A Two-Helix Interface on Protein C10, Edit by Edit

The target is Protein C10 from Aspidochirotida, a group of sea cucumbers, and the sequence used here may be only one domain of it. The binder is a minibinder of 82 residues. All structures and binding outcomes below were computed; none was measured in a laboratory.

Target sequence: MSLHMEPKLSLEDTKAALTDILDALLAPANKEKLDDARKVAGNDMMKMMHHVFPLVTKIQQEVIQKHGFGSEGEDAIKFVQTVRQYEIQDAEVAQLALRLKSNFLPPHPTMAPPQTP
Starting binder sequence: MLSEELEELIKRFKRFEREFKKFRRDLIKYFRDLLKNSKDLSPEEREELIKYFKQILAQLELFYYIMMDIFRIYLEEALKNQ

Structure prediction before any mutation:
């Protein structure tokens, strides 16, 4: 049975959704809020969870509603599952997904481990 | 055999894993206690509260997967430099 393997979006639509999310994160009002939250979190991964992740999730949820998803937290998980199905097989999806995940990295990493605040 | 940078990376993610698991456990206990102590909820209100809490737990699980995926990326990069 492959019910869990059925993607909600095509590959092309998944790339469009990821691109729209990344663009939304860079919009001036959102970027300002995210930058402020990142300053509060510093290099503390638990603080990233409390201060940064909810903002990114909210923006993502707003964007994916334009791409056929509902407005609930479970819809965000369905979107991530769709991305993961393509990420293994498509380099552009992998690159877009990595850019999205990088929102939780410290502002100045050189690929060094994050430091405690 | 491991570099100091790799050892520090492992320590940071082990600390995160410990703290996250404690937070999740405490939150589940809090939710369970809330349901036990909320005798005046209608069946519909109780179902809505459970649904809301499941969404919170799903968001926590998503964040945990993201942080472990970042750990995998850093680990792979550190191994390339050896």
């Amino acid at each position: 049975m492959s019910l869990h393997m059925e993607p909600k979006l095509s590959l092309e639509d998944t790339k469009a959704a990821l691109t729209d999310i990344l663009d939304a994160l860079l919009a001036p009002a959102n970027k300002e809020k995210l930058d402020d939250a990142r300053k509060v979190a510093g290099n503390d991964m638990m603080k990233m969870m409390h201060h940064v992740f909810p903002l990114v999730t909210k923006i993502q949820q707003e964007v994916i509603q334009k791409h056929g998803f509902g407005s609930e937290g479970e819809d965000a998980i369905k979107f991530v599952q769709t991305v993961r199905q393509y990420e293994i097989q498509d380099a552009e999806v992998a690159q877009l997904a990595l850019r999205l995940k990088s929102n939780f990295l410290p502002p100045h990493p050189t690929m060094a481990p994050p430091q405690t605040p | 055999m491991l570099s100091e940078e790799l050892e520090e990376l492992i320590k940071r993610f082990k600390r995160f894993e410990r703290e996250f698991k404690k937070f999740r456990r405490d939150l589940i206990k809090y939710f369970r206690d809330l349901l036990k102590n909320s005798k005046d909820l209608s069946p519909e209100e109780r179902e809505e509260l459970i649904k809301y809490f499941k969404q919170i737990l799903a968001q926590l699980e998503l964040f945990y997967y993201i942080m472990m995926d970042i750990f995998r990326i850093y680990l792979e990069e550190a191994l390339k430099n050896q």

The site on the target is mostly helical. M45, M46, M48, M49 and F53 give it a greasy stretch, with H50 close by. Charged residues, among them E72, E74, R84, E87 and K101, lie around it, and a loop region adds L105, H108, M111 and several prolines. In the starting design, two binder helices met this surface. From helix 1, F13, F16, E19, F20 and F23 lay against the target's methionines. From helix 2, F63 sat among M48, M49, F53 and F104, while K51 and D69 formed salt bridges with the target's E72 and K101. Each step below was compared with the working design, meaning the best one so far.

Step 1 made two edits in helix 2, F63E+Y74I. In their presence, binding to the target appears strongly diminished, by prediction, so the working design stayed as it was. F63 had rested on the target's M48, M49, F53 and F104, and Y74 on L105 and M111; the variant could not be placed reliably against the target. A negative charge among greasy side chains is a likely part of the problem, though the edits were not separated.

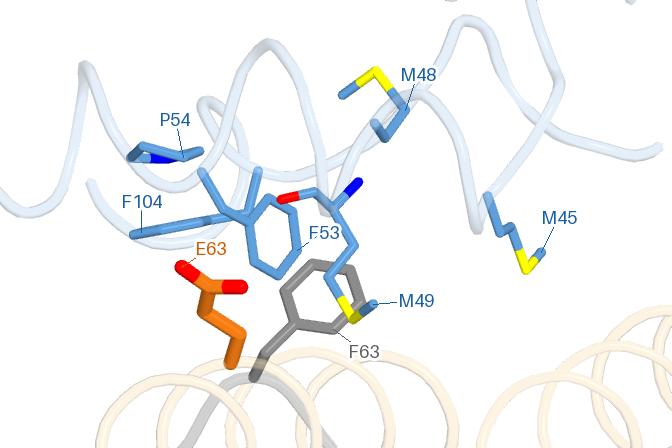
Close-up of F63E, with the old side chain in gray, the new one in orange, and target residues including M48, M49, F53 and F104 in blue. In every panel, a dashed line is a polar contact in that particular model; only those that persist from model to model count as bonds in the text.

Step 2 made three edits in helix 2, K51R+Q55T+L62N. Binding-wise, the variant is predicted to be improved, and it became the working design. R51 paired with the target's E74 instead of E72, T55 settled on G73 and I77 where Q55 had only grazed the surface, and N62 gave up F53 but kept V80 and gained a hydrogen bond to R84. I66 also reached K101. A polar side chain beside R84 plausibly helped, but the three edits share the credit.

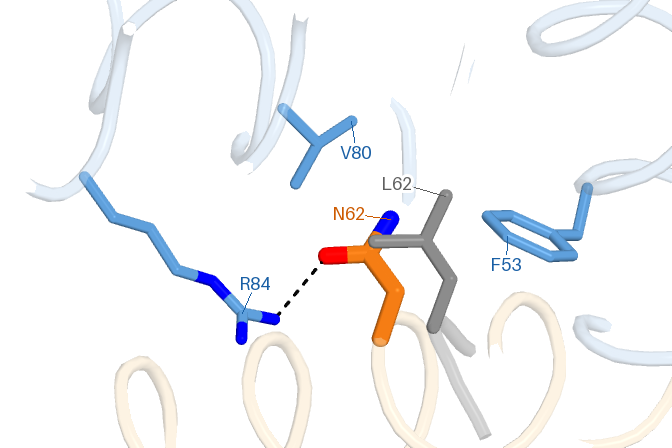
Close-up of L62N, with the target's F53, V80 and R84.

Step 3 made two edits in helix 1, F16Y+E19M. This variant may well bind the target far less tightly than the working design, according to the prediction, and it was set aside. F16 had lain on the target's M45 and M46, and E19 on M46 with its negative charge near that of D44. The new side chains had no dependable placement. Removing a like charge might have been expected to help, so the contacts do not explain the loss.

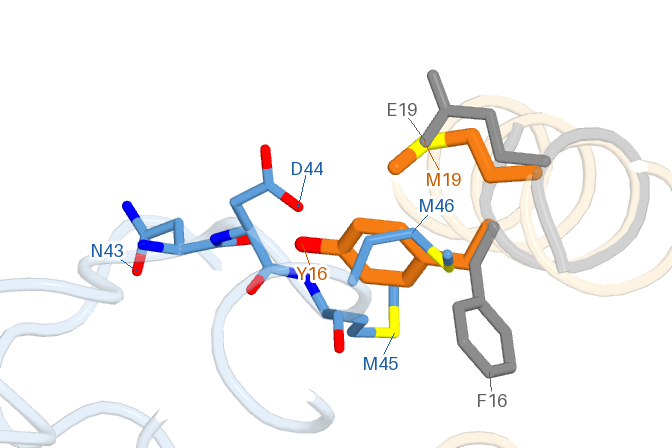
Close-up of F16Y and E19M, laid onto the earlier design's pose, with the target's N43, D44, M45 and M46.

Step 4 made two edits in helix 2, Q59E+Y74F. Judged against the working design, the pair is predicted to confer about the same binding, and it was not carried forward. E59, like Q59, only skimmed the target's F53, T57 and G73. F74 kept L105 but lost M111. The aromatic ring stayed at position 74, which may be why little changed.

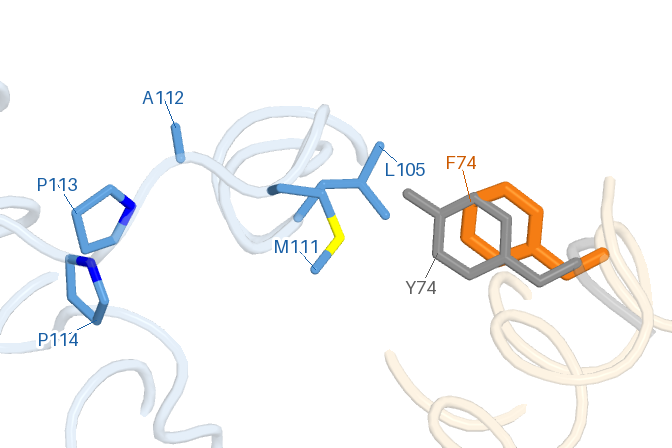
Close-up of Y74F, with target residues including L105, M111, P113 and P114.

Step 5 made two edits in helix 2, L60V+E77L. When they were modeled, the complex with the target was predicted to be about as stable as before, and the working design was kept. V60 touched the target's M49 more lightly than L60 had, while L77 found P114 where E77 had held no steady contact. A small loss and a small gain may have offset each other.

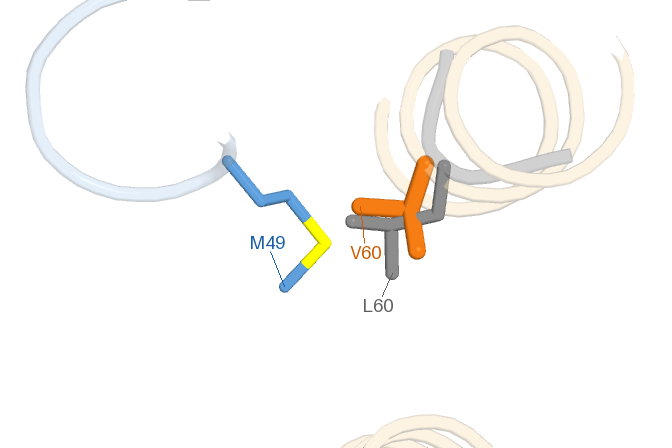
Close-up of L60V, with the target's M49.

Step 6 made three edits, R12N+E19N in helix 1 and F63L in helix 2. In their presence, binding to the target appears strongly diminished, by prediction, and none was kept. Before the change, R12 lay on the target's M111, E19 on M46, and F63 on M48, M49, F53 and F104; afterward, no trustworthy arrangement emerged. Leucine is greasy but lacks a ring, so the loss of aromaticity at 63 may matter, though R12N and E19N could also have contributed.

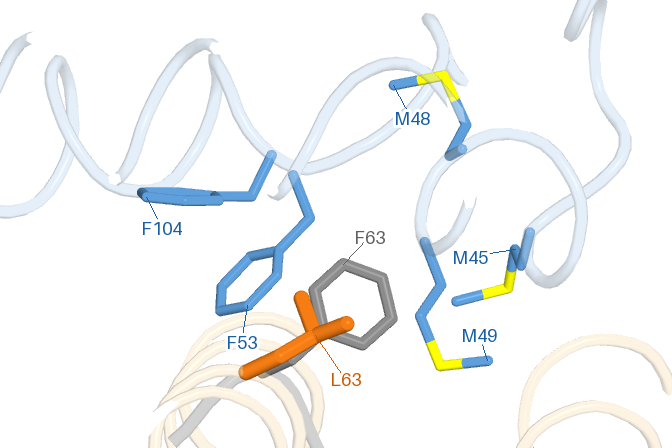
Close-up of F63L, with target residues including M48, M49, F53 and F104.

Step 7 made three edits in helix 2, Q59L+E61D+I66L. Binding-wise, the variant is predicted to be impaired, and the working design stood. L59 gained a firmer hold on the target's I77, L66 kept K101 and F104, and the shorter D61 lost the light touch E61 had made on R84. That last loss is small, so the contacts only partly account for the result.

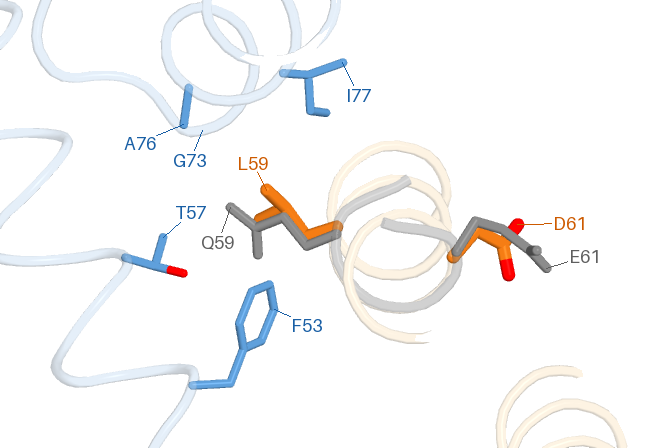
Close-up of Q59L and E61D, with target residues including F53, T57, G73 and I77.

Step 8 made two edits in helix 2, L60A+F63L. This variant may well bind the target far less tightly than the working design, according to the prediction, and it was dropped. L60 had sat on the target's M49, and F63 on M48, M49, F53 and F104; neither replacement could be placed with confidence. Both edits shrink greasy side chains, which probably leaves less to bury, but their shares cannot be divided.

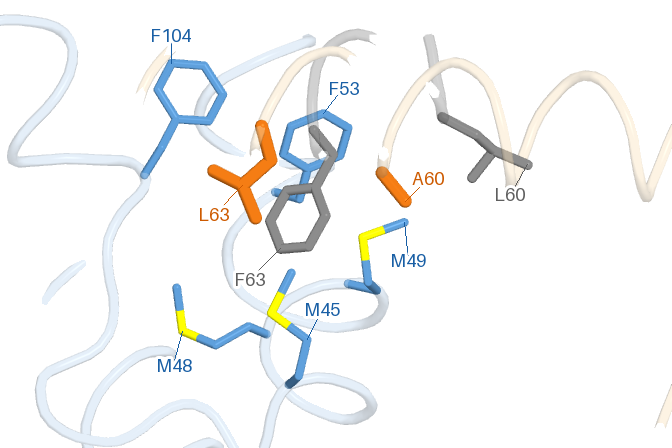
Close-up of F63L and L60A, with target residues including M48, M49, F53 and F104.

Step 9 made two edits, F16L in helix 1 and F63D in helix 2. Judged against the working design, the pair is predicted to confer strongly diminished binding to the target, so both phenylalanines stayed. F16 had covered the target's M45 and M46, and F63 had covered M48, M49, F53 and F104. The model offered no reliable replacement for either set. Both edits remove a ring, and F63D also puts a charge in greasy surroundings, a likely cost.

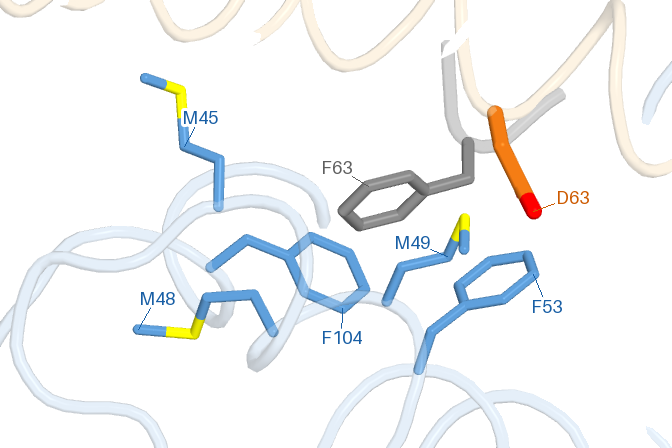
Close-up of F63D, laid onto the earlier design's pose, with target residues including M48, M49, F53 and F104.

Step 10 made two edits, E19L in helix 1 and E77W in helix 2. When they were modeled, the complex with the target was predicted to be strongly destabilized, and neither was kept. E19 had rested on the target's M46 near D44, while E77 had no steady contact to lose. The variant's placement was unreliable. Tryptophan's bulk is one possible cause and the change at E19 another; the contacts do not decide between them.

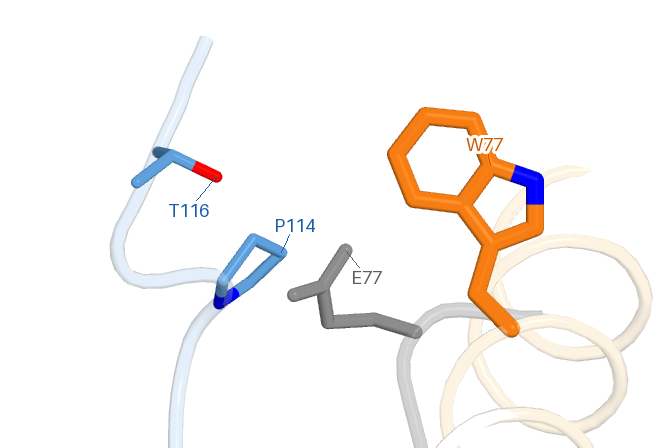
Close-up of E77W, laid onto the earlier design's pose, with the target's P114 and T116.

Step 11 made two edits, F16Y in helix 1 and Q59D in helix 2. In their presence, binding to the target appears strongly diminished, by prediction, and the working design was unchanged. F16 had lain on the target's M45 and M46, whereas Q59 had merely brushed F53, T57, G73 and I77. No credible pose showed what replaced them. Q59 had little contact to lose, so the change at F16 is the more natural suspect, but this is not isolated.

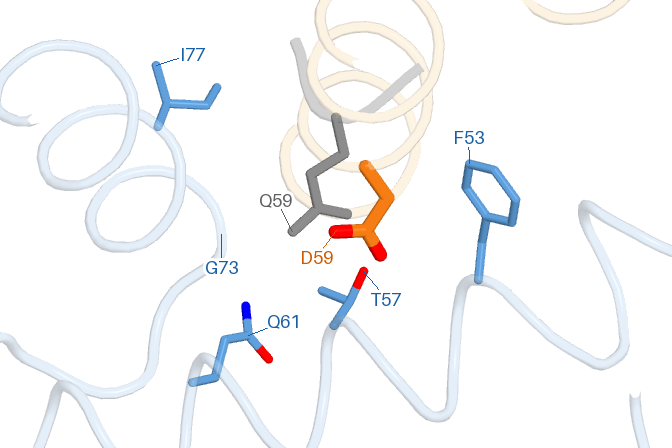
Close-up of Q59D, with target residues including F53, T57, G73 and I77.

Step 12 made three edits, E19Q in helix 1 and F63I+Y65G in helix 2. Binding-wise, the variant is predicted to be severely impaired, and it was not adopted. The earlier contacts were E19 on the target's M46, F63 on M48, M49, F53 and F104, and Y65 on R84; none was confidently recovered. Isoleucine has no ring and glycine has no side chain to lay on R84, so lost packing is a reasonable inference.

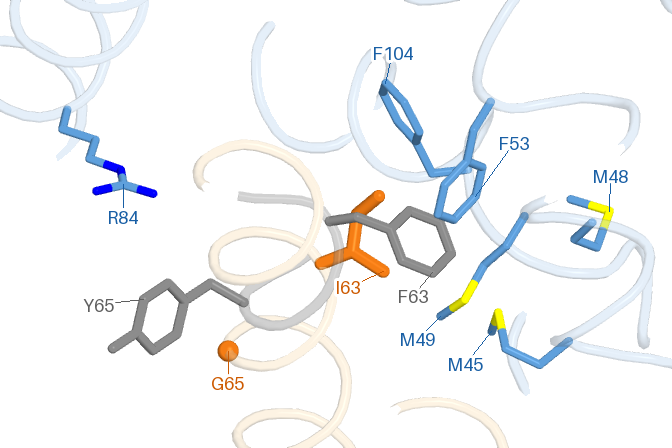
Close-up of F63I and Y65G, with target residues including M48, M49, F53, R84 and F104.

Step 13 made three edits, R12I in helix 1 and Y52F+D69E in helix 2. This variant may well bind the target far less tightly than the working design, according to the prediction, and it was rejected. I12 moved from the target's M111 to P109, and position 52 had no steady contact before or after. E69 kept the salt bridge to K101 and remained near the like charge of E87. These modest shifts do not explain so large a drop.

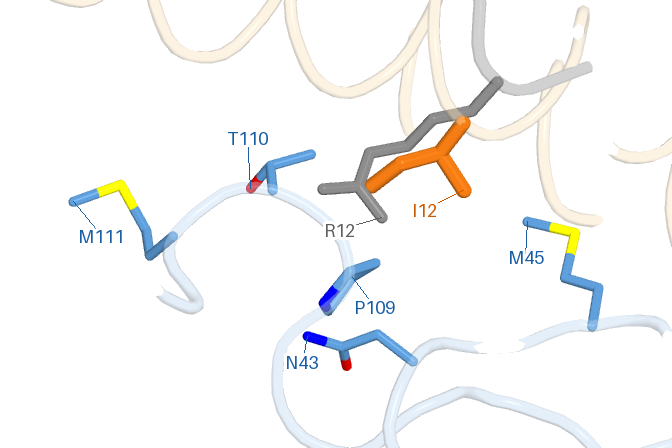
Close-up of R12I, with target residues including M45, P109, T110 and M111.

Step 14 made three edits, L9E in helix 1 and R51L+D69L in helix 2. Judged against the working design, they are predicted to confer strongly diminished binding to the target, and all were discarded. R51 had paired with the target's E74 and D69 with K101, while L9 had no steady contact. No dependable pose remained. Leucine cannot form a salt bridge, so losing two probably hurt, although L9E may have added to the damage.

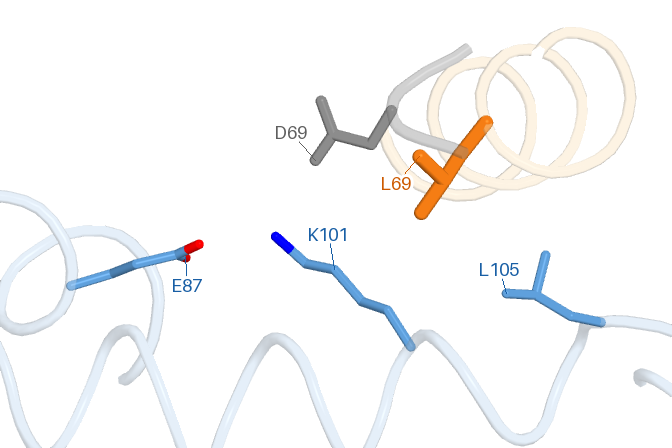
Close-up of D69L, with the target's E87, K101 and L105.

Step 15 made two edits, F23Y in helix 1 and A78Y in helix 2. When they were modeled, the complex with the target was predicted to be stabilized, and the pair entered the working design. Y23 kept its places on the target's M46, M49 and H50, Y78 lightly met P109, and Y74 now reached H108. Tyrosine keeps the ring at position 23 and adds a polar group, which may suit a spot near H50, but A78Y shares the credit.

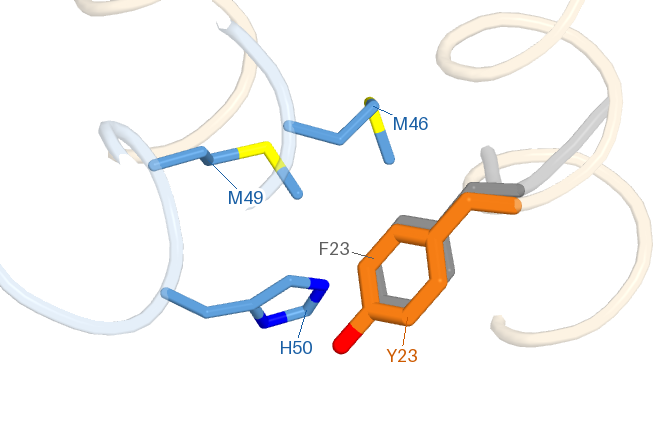
Close-up of F23Y, with the target's M46, M49 and H50.

Step 16 made two edits in helix 1, E5P+F20Y. In their presence, binding to the target appears essentially unaffected, by prediction, and the working design was retained. P5 lost the faint touch E5 had on the target's P109 and T110, Y20 stayed on M49, and Y74 let go of H108. Keeping an aromatic ring on M49 may be why position 20 tolerated the edit.

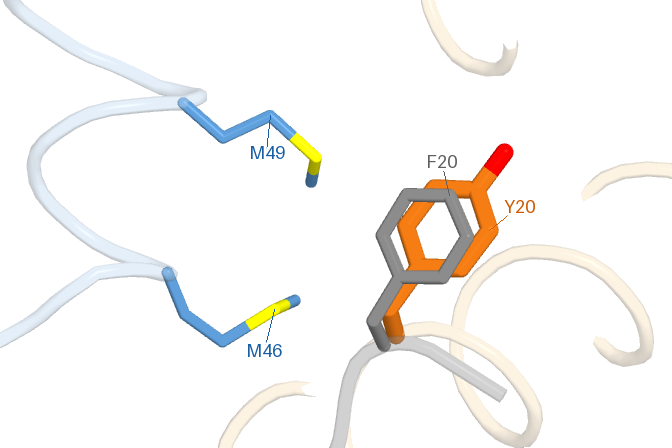
Close-up of F20Y, with the target's M46 and M49.

Step 17 made two edits in helix 2, F63V+M67F. Binding-wise, the variant is predicted to be severely impaired, and neither edit was kept. V63 held the target's M49 and F53 but lost M48 and F104. F67 kept M45 and added L105, while N62 lost V80. Valine is smaller and has no ring, so it probably fills this part of the surface poorly, though M67F was not tested separately.

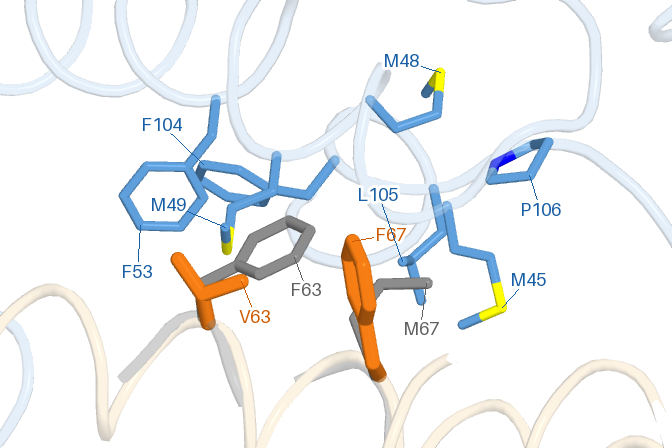
Close-up of F63V and M67F, with target residues including M45, M48, M49, F53, F104 and L105.

Step 18 made two edits in helix 2, L60I+I70L. This variant may well bind the target more tightly than the working design, according to the prediction, and it became the new one. I60 stayed on the target's M49, while L70 kept L105 and exchanged F104 for K101. Both edits swap one greasy side chain for another of the same size, so the gain probably lies in fit, and the pair shares it.

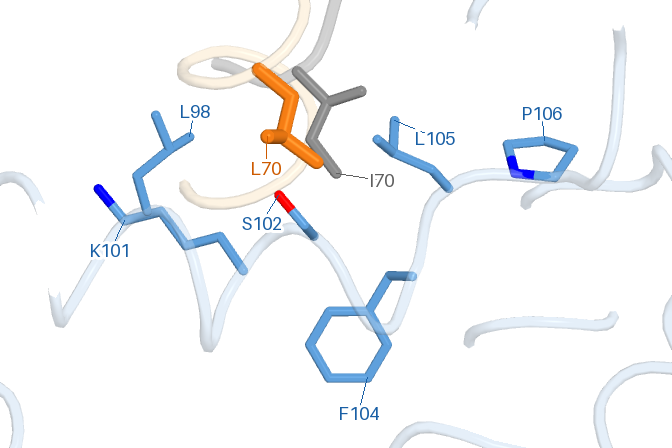
Close-up of I70L, with target residues including K101, F104 and L105.

Step 19 made three edits, R12S in helix 1 and F63L+I66Q in helix 2. Judged against the working design, they are predicted to confer strongly diminished binding to the target, and none was carried forward. R12 had only skimmed the target's N43, M45 and H108, but F63 had covered M48, M49, F53 and F104, and I66 had covered K101 and F104. The model found no reliable pose. Losing the ring at 63 and placing a polar side chain at 66 are both plausible causes.

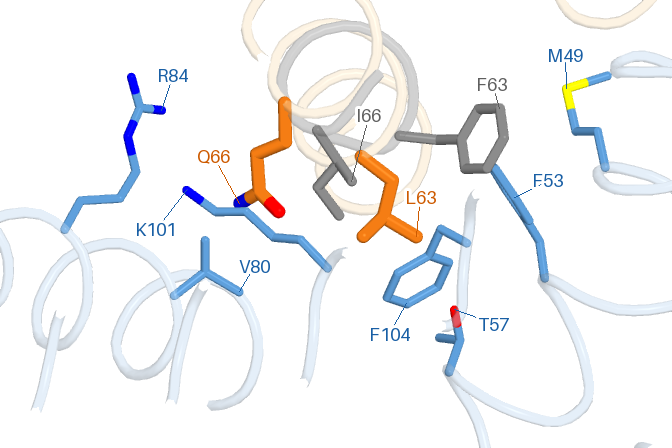
Close-up of F63L and I66Q, with target residues including M49, F53, K101 and F104.

The best design overall was the one reached at step 18. It carries K51R, Q55T, L62N, F23Y, A78Y, L60I and I70L, and its predicted binding is far better than that of the starting design.

Final binder sequence: MLSEELEELIKRFKRFEREFKKYRRDLIKYFRDLLKNSKDLSPEEREELIRYFKTILAQIENFYYIMMDLFRIYLEEYLKNQ

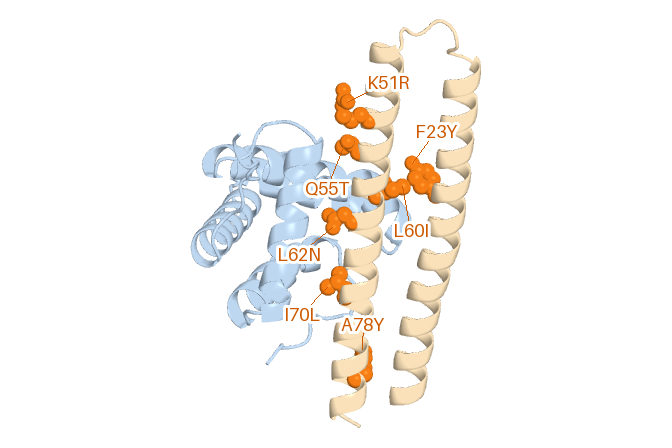
The whole final complex, with the target in pale blue, the binder in pale orange, and the side chains that differ from the start as orange spheres.

What this target wants from a binder, as far as the predictions go, is a greasy, ring-rich core with well-placed polar partners around it. The clearest position is 63, where phenylalanine meets the target's M48, M49, F53 and F104. Acidic, leucine, isoleucine and valine replacements all came with large predicted losses, always alongside other edits, so the predictions favor keeping the ring. F16, on M45 and M46, also looks best left alone, with the same caution. Rings at 20 and 23 suit the neighboring methionines, and tyrosine was accepted at both.

Position 60 favors a mid-sized greasy side chain against M49: isoleucine was part of a gain, valine of a neutral result, and alanine of a large loss. Leucine at 70, against K101 and L105, was also part of a gain. At the charged edge, the predictions favor arginine at 51 facing E74, asparagine at 62 beside R84, and aspartate at 69 facing K101. Even glutamate at 69 came with a large loss, though in company.

E19 is a puzzle. It sits near the like charge of D44, yet every set of edits that replaced it fared far worse, so it is safer kept until tested alone. The main things to avoid are charge or lost bulk at 63, and several changes at once among the core contacts, which leave the cause of a failure unclear.